Substitutions in a minibinder designed against an IS5 family transposase

The target is a bacterial IS5 family transposase, or possibly one domain of it.

Target sequence: SVSKRAKSVNVSFKTFTRGEIAHLVIDSTGLKVFGEGEWKVKKHGKERRRIWRKLHLAVDSKTHEIIRADLSLNNVTDSEAFPGLIRQTHRKIRAASADGAYDTRLCHDELRRKKISALIPPRKGAGYWPGEYADRNRAVANQRMTG

Starting binder sequence: MSKKKSIVSRLPLETQMKLLAILFTLVVEKNNQLLEPYKYYFRMKDGKVISMIAENIETGKYYFFRFEDSDDDDDEGVELVEVDKKELEKLLLN

The two are predicted to dock like this:
Amino acid sequence: SVSKRAKSVNVSFKTFTRGEIAHLVIDSTGLKVFGEGEWKVKKHGKERRRIWRKLHLAVDSKTHEIIRADLSLNNVTDSEAFPGLIRQTHRKIRAASADGAYDTRLCHDELRRKKISALIPPRKGAGYWPGEYADRNRAVANQRMTG
Amino acid sequence: MSKKKSIVSRLPLETQMKLLAILFTLVVEKNNQLLEPYKYYFRMKDGKVISMIAENIETGKYYFFRFEDSDDDDDEGVELVEVDKKELEKLLLN
């Protein structure tokens, strides 16, 4: 009965490709997870069993493969989840991109330590950082010139 | 940042199906990304995945997993329901 109404698909977490990832995209999205074994009440205007989660993704932009995914409670910041996504990939990465929520020392330090090019736009109003952040500070300067 | 025309929506269909299976295991197994012992079935409409069923082949339990249709909500949501075979057949007919 199930197979008549739904297409069965083998799912594997193994990636098709091996070797260096040319460009990894890091992103997150908020999700509301409705009750495990409980019925949702969304249409009644109240949400008593919704639990906010964040889904953190690392995707190879060239192959569209999901390299890593983590689910966290809502109080884990994008920056806090970022190093784990990078470390757990276990493949060399040439460049990584993410939105401005990842413009933090934590994320830039992880990318620099792994010799990954950081493609993260500075946040609006970003200041320069002393230390080994020349590429990031160049992006701040460029942003100030254009904006 | 919950409001995303996100990388998720731009992924190929097969990758979206993998993502649903991954998300299910993260919810049910609390951050365990092991797909065993689950068998996955996907319902399709107009080239899009509308729901997924996960069967635990060791226990015989079924889980129905679908994206919420939103009338006037900005939030994305997923609905997860543990079901027996009889209840699952009702859901599949609707």

All structures and outcomes described here are computational predictions, and none has been checked in the laboratory.

The starting binder is the baseline for the first design, which carries Y40N. In the binder's first strand, Y40 forms a backbone hydrogen bond with target V9 and rests against target V11. The design is far inferior by the score and cannot be placed reliably on the target. Asparagine has the same backbone groups, so the likely cause is the loss of the aromatic ring, which covers V11 and may steady the strand.

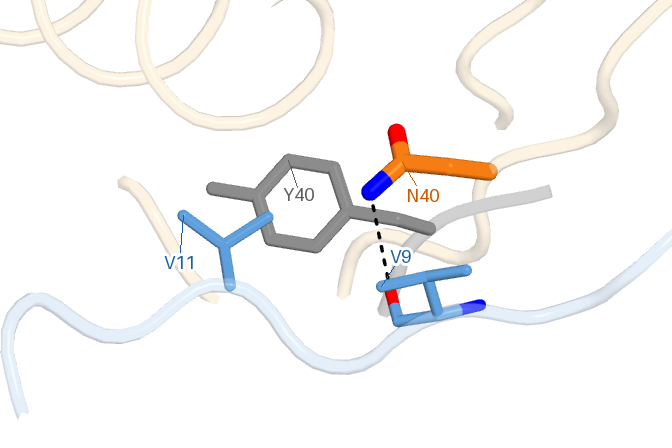
Y40N beside target V9 and V11, with the old side chain in gray, the new one in orange and target residues in blue. Here and below, any dashes link polar atoms that lie close in one sampled model; the text goes by what most predictions agree on, which may be fewer bonds.

M17S alters a position in the binder's first helix, where methionine lies against target V9. By the score, the result is far inferior to the baseline. Its position on the target is uncertain, but serine is probably too short and polar to cover the valine.

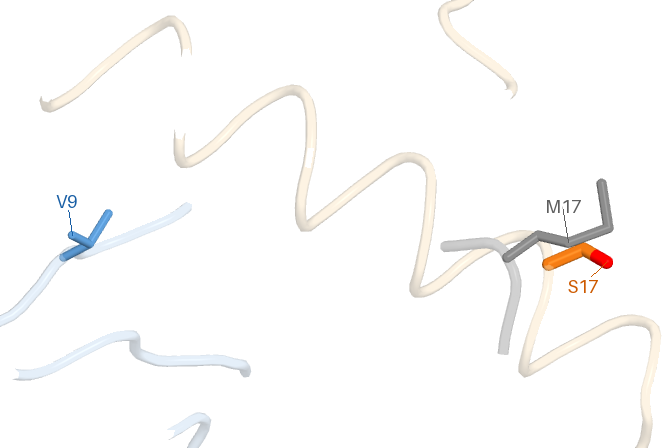
M17S with target V9.

The next design combines K4R and V78L. K4, in a binder loop, forms salt bridges with target D27 and D99, while V78, in the fourth strand, pairs with the backbone of target K32 and F34 and touches V33. The score is essentially unchanged, and neither substitution is kept. R4 has no stable partner, and L78 retains only the bond to K32. Binder L23 gains contact with target L55, which may offset some of the loss.

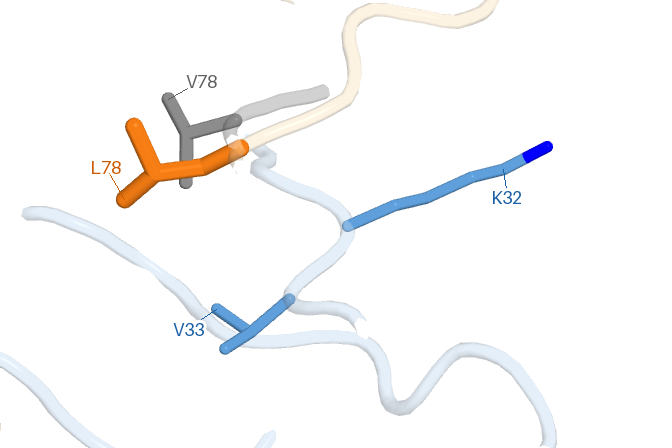
V78L with target K32 and V33.

D73E lengthens an acidic residue in a binder loop that has no lasting contact with the target. This design scores about the same as the baseline. E73 also finds no partner, although binder E79 now touches target F34. Keeping the charge at a position outside the interface appears to matter little.

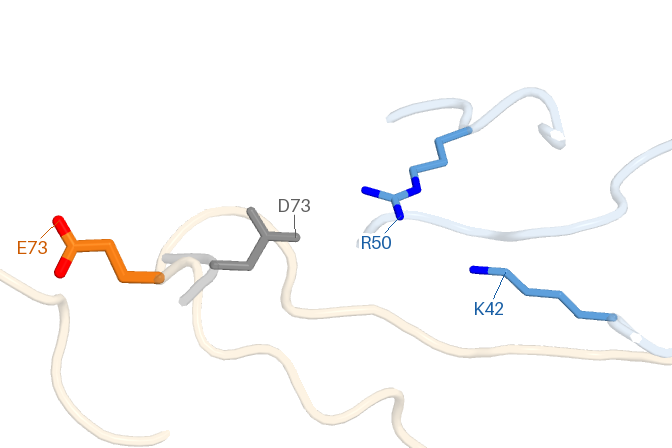
D73E with target K42 and R50.

In K18R, the residue replaced is a lysine of the binder's first helix that leans on target V11. The score shows no real difference. R18 only grazes target F13 and F16, and binder D75 and L92 lose contact with target W52 and V2, respectively. Another long, positive side chain seems acceptable here without offering an advantage.

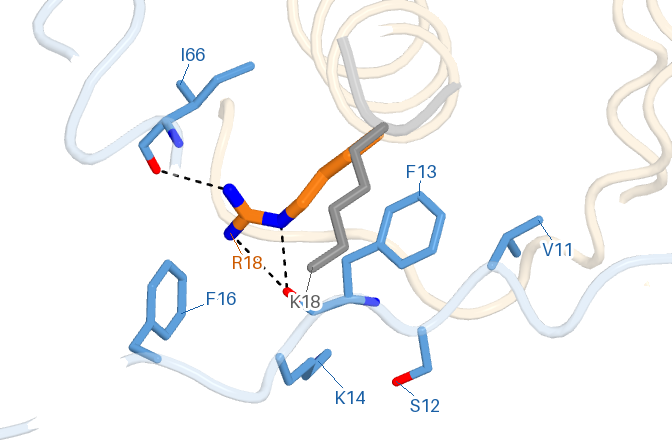
K18R with target V11, S12, F13, K14, F16 and I66.

Further along that helix, V27P replaces a valine in contact with target V33. The score ranks this design as far inferior, and no dependable arrangement of the complex emerges. Proline lacks the amide hydrogen needed for helical hydrogen bonding, so it probably distorts the helix where it meets the target.

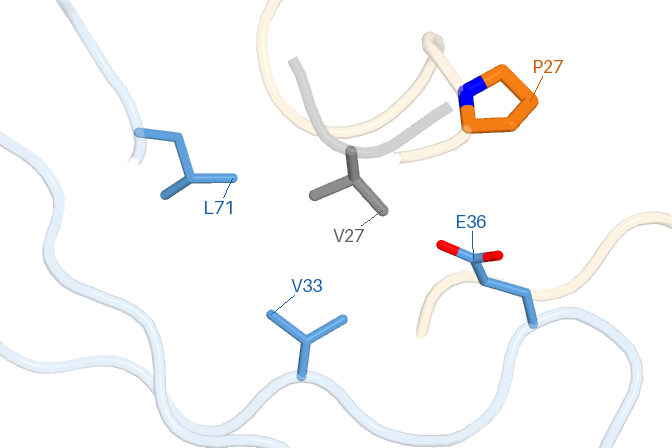
V27P, overlaid on the earlier design's pose, with target V33, E36 and L71.

K4N puts a short, neutral amide in place of the binder lysine that pairs with target D27 and D99. The design is level with the baseline by the score. N4 just brushes target T29, while binder L26 gains target A69 and binder L23 loses target L71. The salt bridges from position 4 appear dispensable.

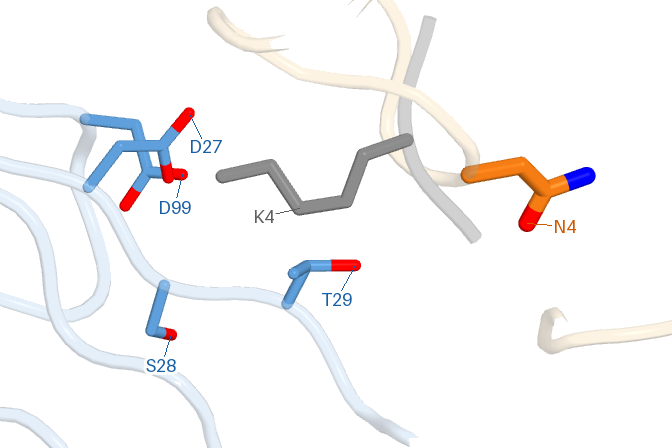
K4N with target D27, S28, T29 and D99.

F42L falls in the binder's first strand, where F42 bonds to the backbone of target K7 and covers target V9 and V11. The outcome is far inferior by the score, with no trustworthy placement of the binder. Leucine is also hydrophobic, which suggests that the site needs the size or flat shape of the ring.

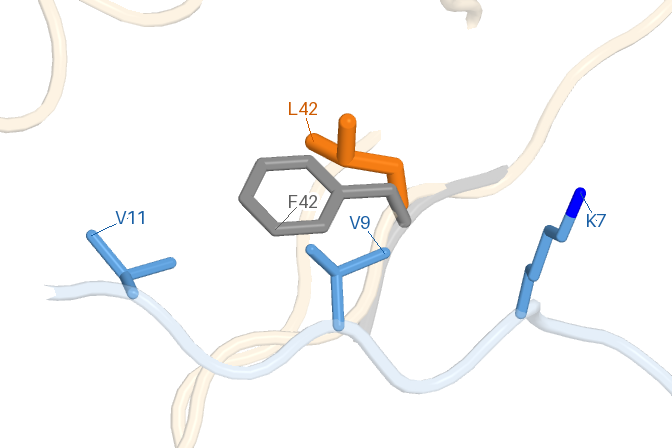
F42L, overlaid on the earlier design's pose, with target K7, V9 and V11.

K4M exchanges the binder's K4, the partner of target D27 and D99, for an uncharged side chain of similar length. The score hardly moves. M4 settles against target L31 and L55, but binder L19 loses target L55 and L57, among other shifts. The new hydrophobic contacts may simply replace old ones, and none of the residues tried at position 4 stands out.

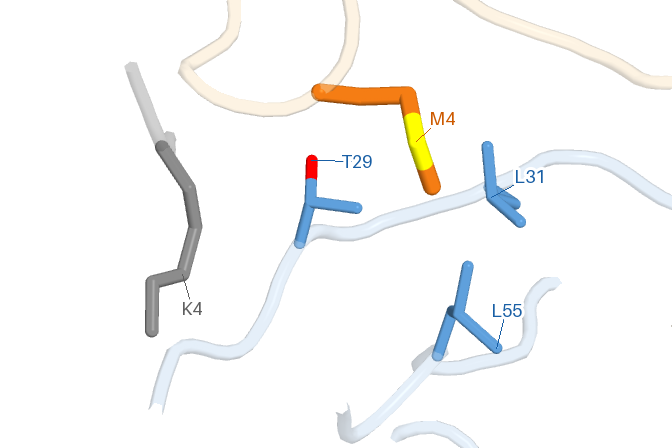
K4M with target T29, L31 and L55, the old binder being overlaid on the new pose.

E68D and E82D together shorten two glutamates of the binder. E68, in the third strand, lies against target F34, and E82, in the fourth, makes only slight contact with target G37. This pair is far inferior by the score and leaves the binding mode unresolved. Aspartate has less reach and generally suits strands less well than glutamate, but the effect cannot be assigned to either substitution.

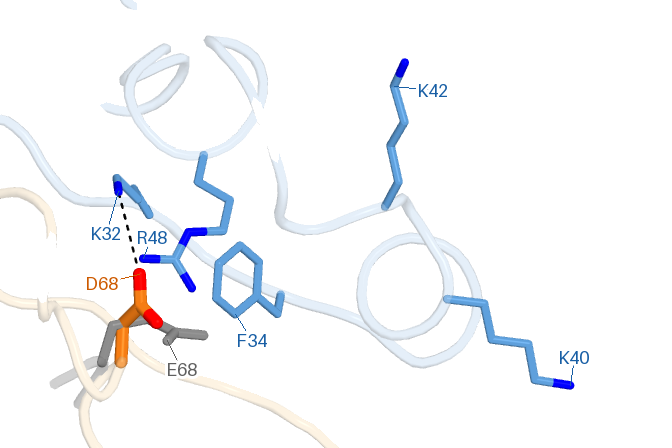
E68D with target K32, F34, K40, K42 and R48.

R66E reverses a charge in the binder's third strand, at a residue with no persistent target contact. By the score the design is inferior, and its docking is uncertain. The contacts do not explain this, although an effect on the binder's own fold or charge balance is possible.

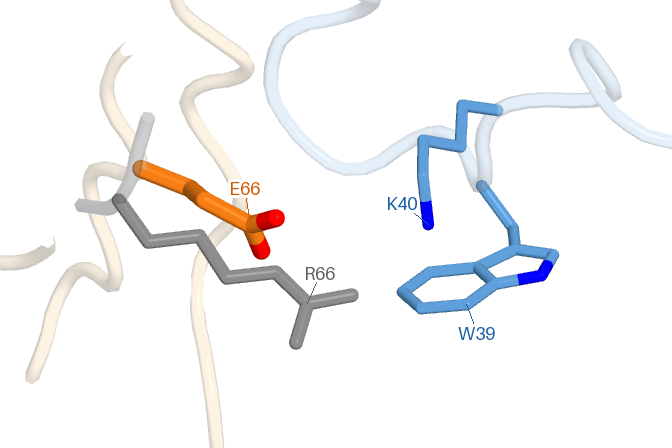
R66E, overlaid on the earlier design's pose, with target W39 and K40.

F42E introduces a carboxylate at the binder position that pairs with the backbone of target K7 and shields target V9 and V11. The design proves far inferior by the score, and the model finds no convincing fit. A charge is poorly suited to lying between valines, and the earlier leucine result suggests that removing the ring is costly in itself.

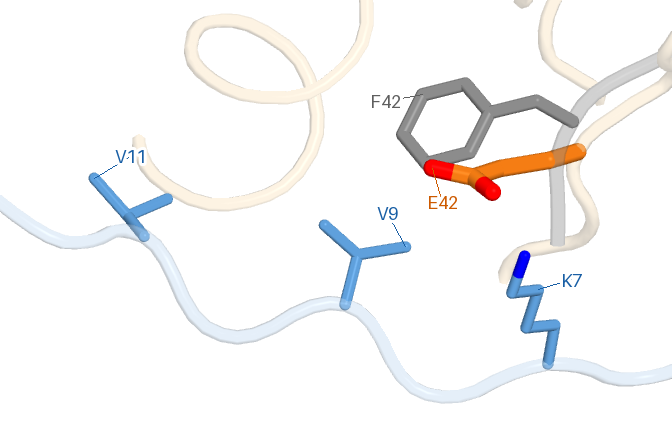
F42E with target K7, V9 and V11.

With K18E, the helical lysine of the binder that touches target V11 becomes acidic. The score places this design as inferior to the baseline, and the complex is poorly defined. Since arginine is tolerated, the position probably prefers a long, positive side chain, which could both reach across the valine and interact with nearby backbone carbonyls.

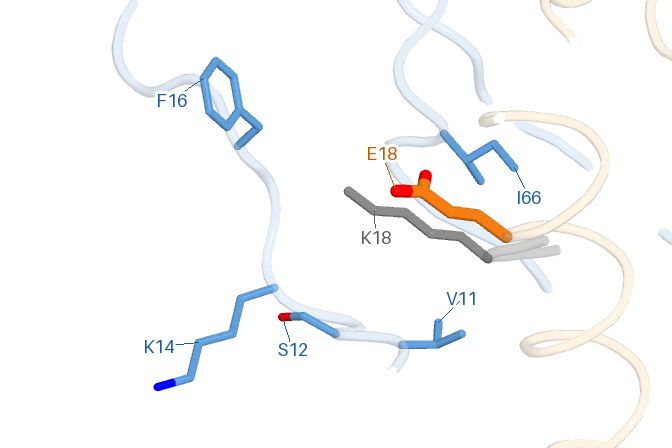
K18E with target V11, S12, K14, F16 and I66.

L11Y and E76D enter in one design. L11, in the loop before the binder's first helix, is only marginally in contact with target V59, and E76, in the fourth strand, bonds to the backbone of target K32. The design is far superior by the score and becomes the baseline, with both substitutions carried forward. Y11 lies against target L57 and V59, and D76 preserves the backbone bond. Nearby, binder I7 gains target T29 and L57, and binder R10 forms a salt bridge with target D27. The larger ring may seat the whole loop more firmly, although this design does not separate its contribution from that of D76.

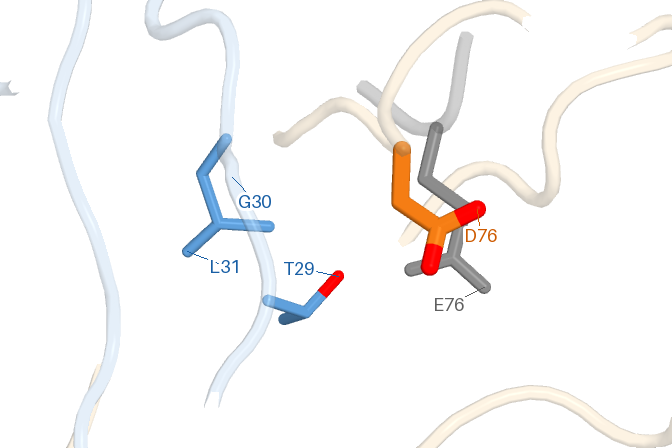
E76D with target T29, G30 and L31.

R10Y replaces the binder loop arginine that now pairs with target D27. Against the new baseline, it is inferior by the score. Y10 makes no sustained contact, and the neighboring Y11 loses target L57. The salt bridge probably helps hold this loop in place, unlike the more expendable ones made from position 4.

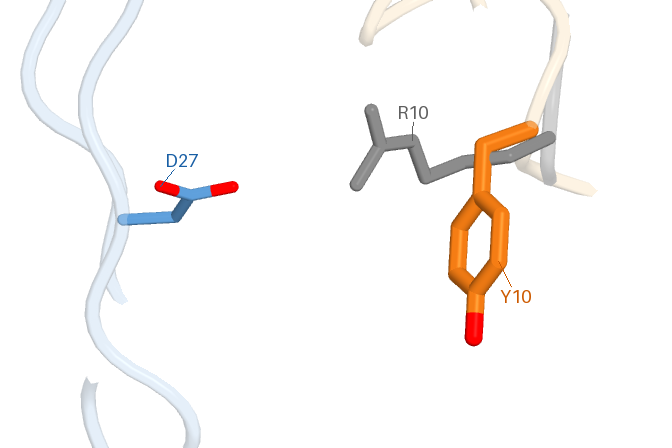
R10Y with target D27.

Y11F removes the hydroxyl from the binder tyrosine that sits on target L57 and V59. The score marks the design as inferior. F11 touches the same residues, while binder L19 loses target L57 and binder I7 gains target L55. The hydroxyl evidently contributes to the prediction, perhaps by orienting the ring, but the contacts reveal no specific partner for it.

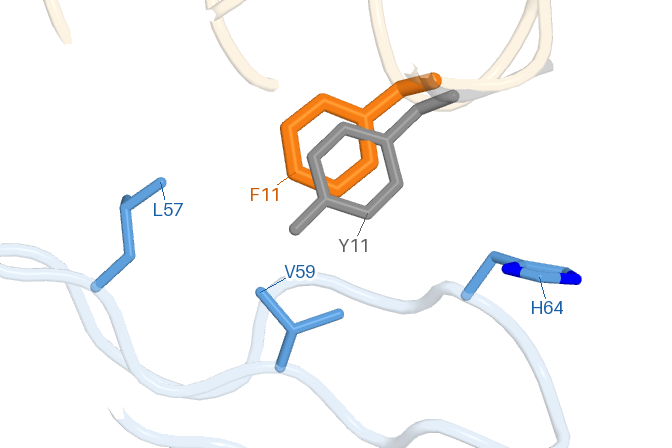
Y11F with target L57, V59 and H64.

M17F and V27L enlarge two hydrophobic residues of the binder's first helix, where M17 touches target V9 and V27 touches target V33. The combination is superior by the score, and both substitutions pass into the baseline. F17 stays on V9, and L27 spans V33 and target L71. Binder Q33 loses its contacts with target F13 and A69, and binder L35 loses target S12. Fuller hydrophobic coverage plausibly outweighs these losses, though neither substitution is tested alone.

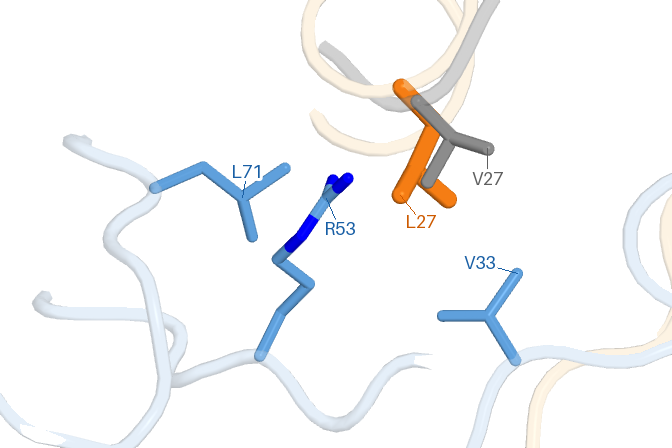
V27L with target V33, R53 and L71.

G77E adds a side chain in the binder's fourth strand, where glycine scarcely reaches target K32. By the score, this design is superior, and it becomes the baseline. E77 rests against target F34, with no salt bridge evident. Elsewhere, binder Y11, R43 and M44 gain target H64, A6 and K7, respectively, while binder L88 and L92 lose target V2 and R5. Replacing the flexible glycine probably steadies the paired strand and supplies a surface for the phenylalanine ring.

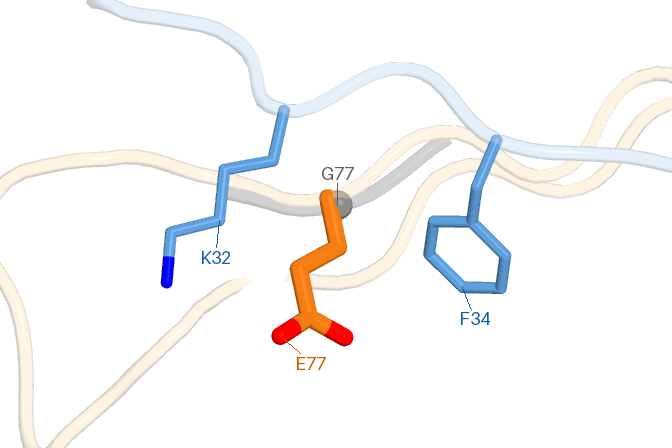
G77E with target K32 and F34.

This design is the best overall, carrying L11Y, M17F, V27L, E76D and G77E. It is far superior to the starting binder by the score, and its interface is predicted with confidence.

Final binder sequence: MSKKKSIVSRYPLETQFKLLAILFTLLVEKNNQLLEPYKYYFRMKDGKVISMIAENIETGKYYFFRFEDSDDDDDDEVELVEVDKKELEKLLLN

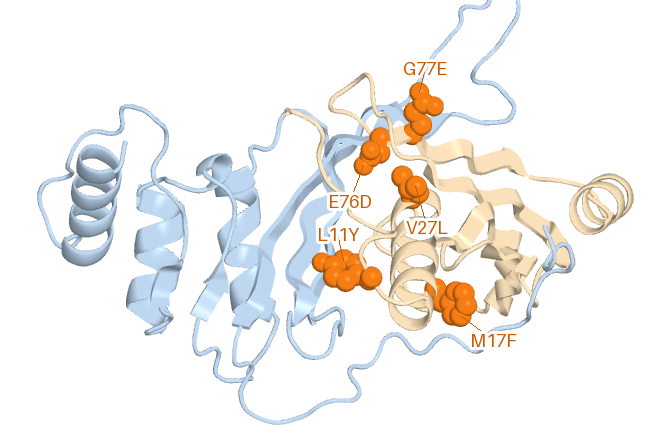
The whole final complex, with the target in pale blue, the binder in pale orange and the side chains that differ from the start as orange spheres.

For this target, the predictions favor a binder that combines backbone pairing at two sites with a largely hydrophobic helix face. At one site, binder positions 40 and 42 pair with target V9 and K7, and aromatic rings at both cover the V9 and V11 patch. At the other, binder positions 76, 78 and 80 pair with the target strand from G30 to F34, and glutamate is preferred to glycine at 77, beside target F34.

On the binder helix, the predictions favor a large hydrophobic residue at 17 against target V9, lysine or arginine at 18, and an aliphatic residue at 27 against target V33, with leucine also reaching L71. Binder L19, I22, L23 and L26, which are never varied, cover target F13, L31, L55, L57, I66 and A69 to L71. In the preceding loop, the preferred residues are arginine at 10, paired with target D27, and tyrosine at 11, against target V59 and H64. Binder positions 4 and 73 tolerate the replacements tried.

The predictions disfavor removing the rings at binder positions 40 and 42, placing a small polar residue at 17 or proline at 27, and reversing the positive charge at 18 or 66. Shortening E68 and E82 together, replacing R10 with tyrosine and removing the hydroxyl of Y11 are also expected to make a poorer binder.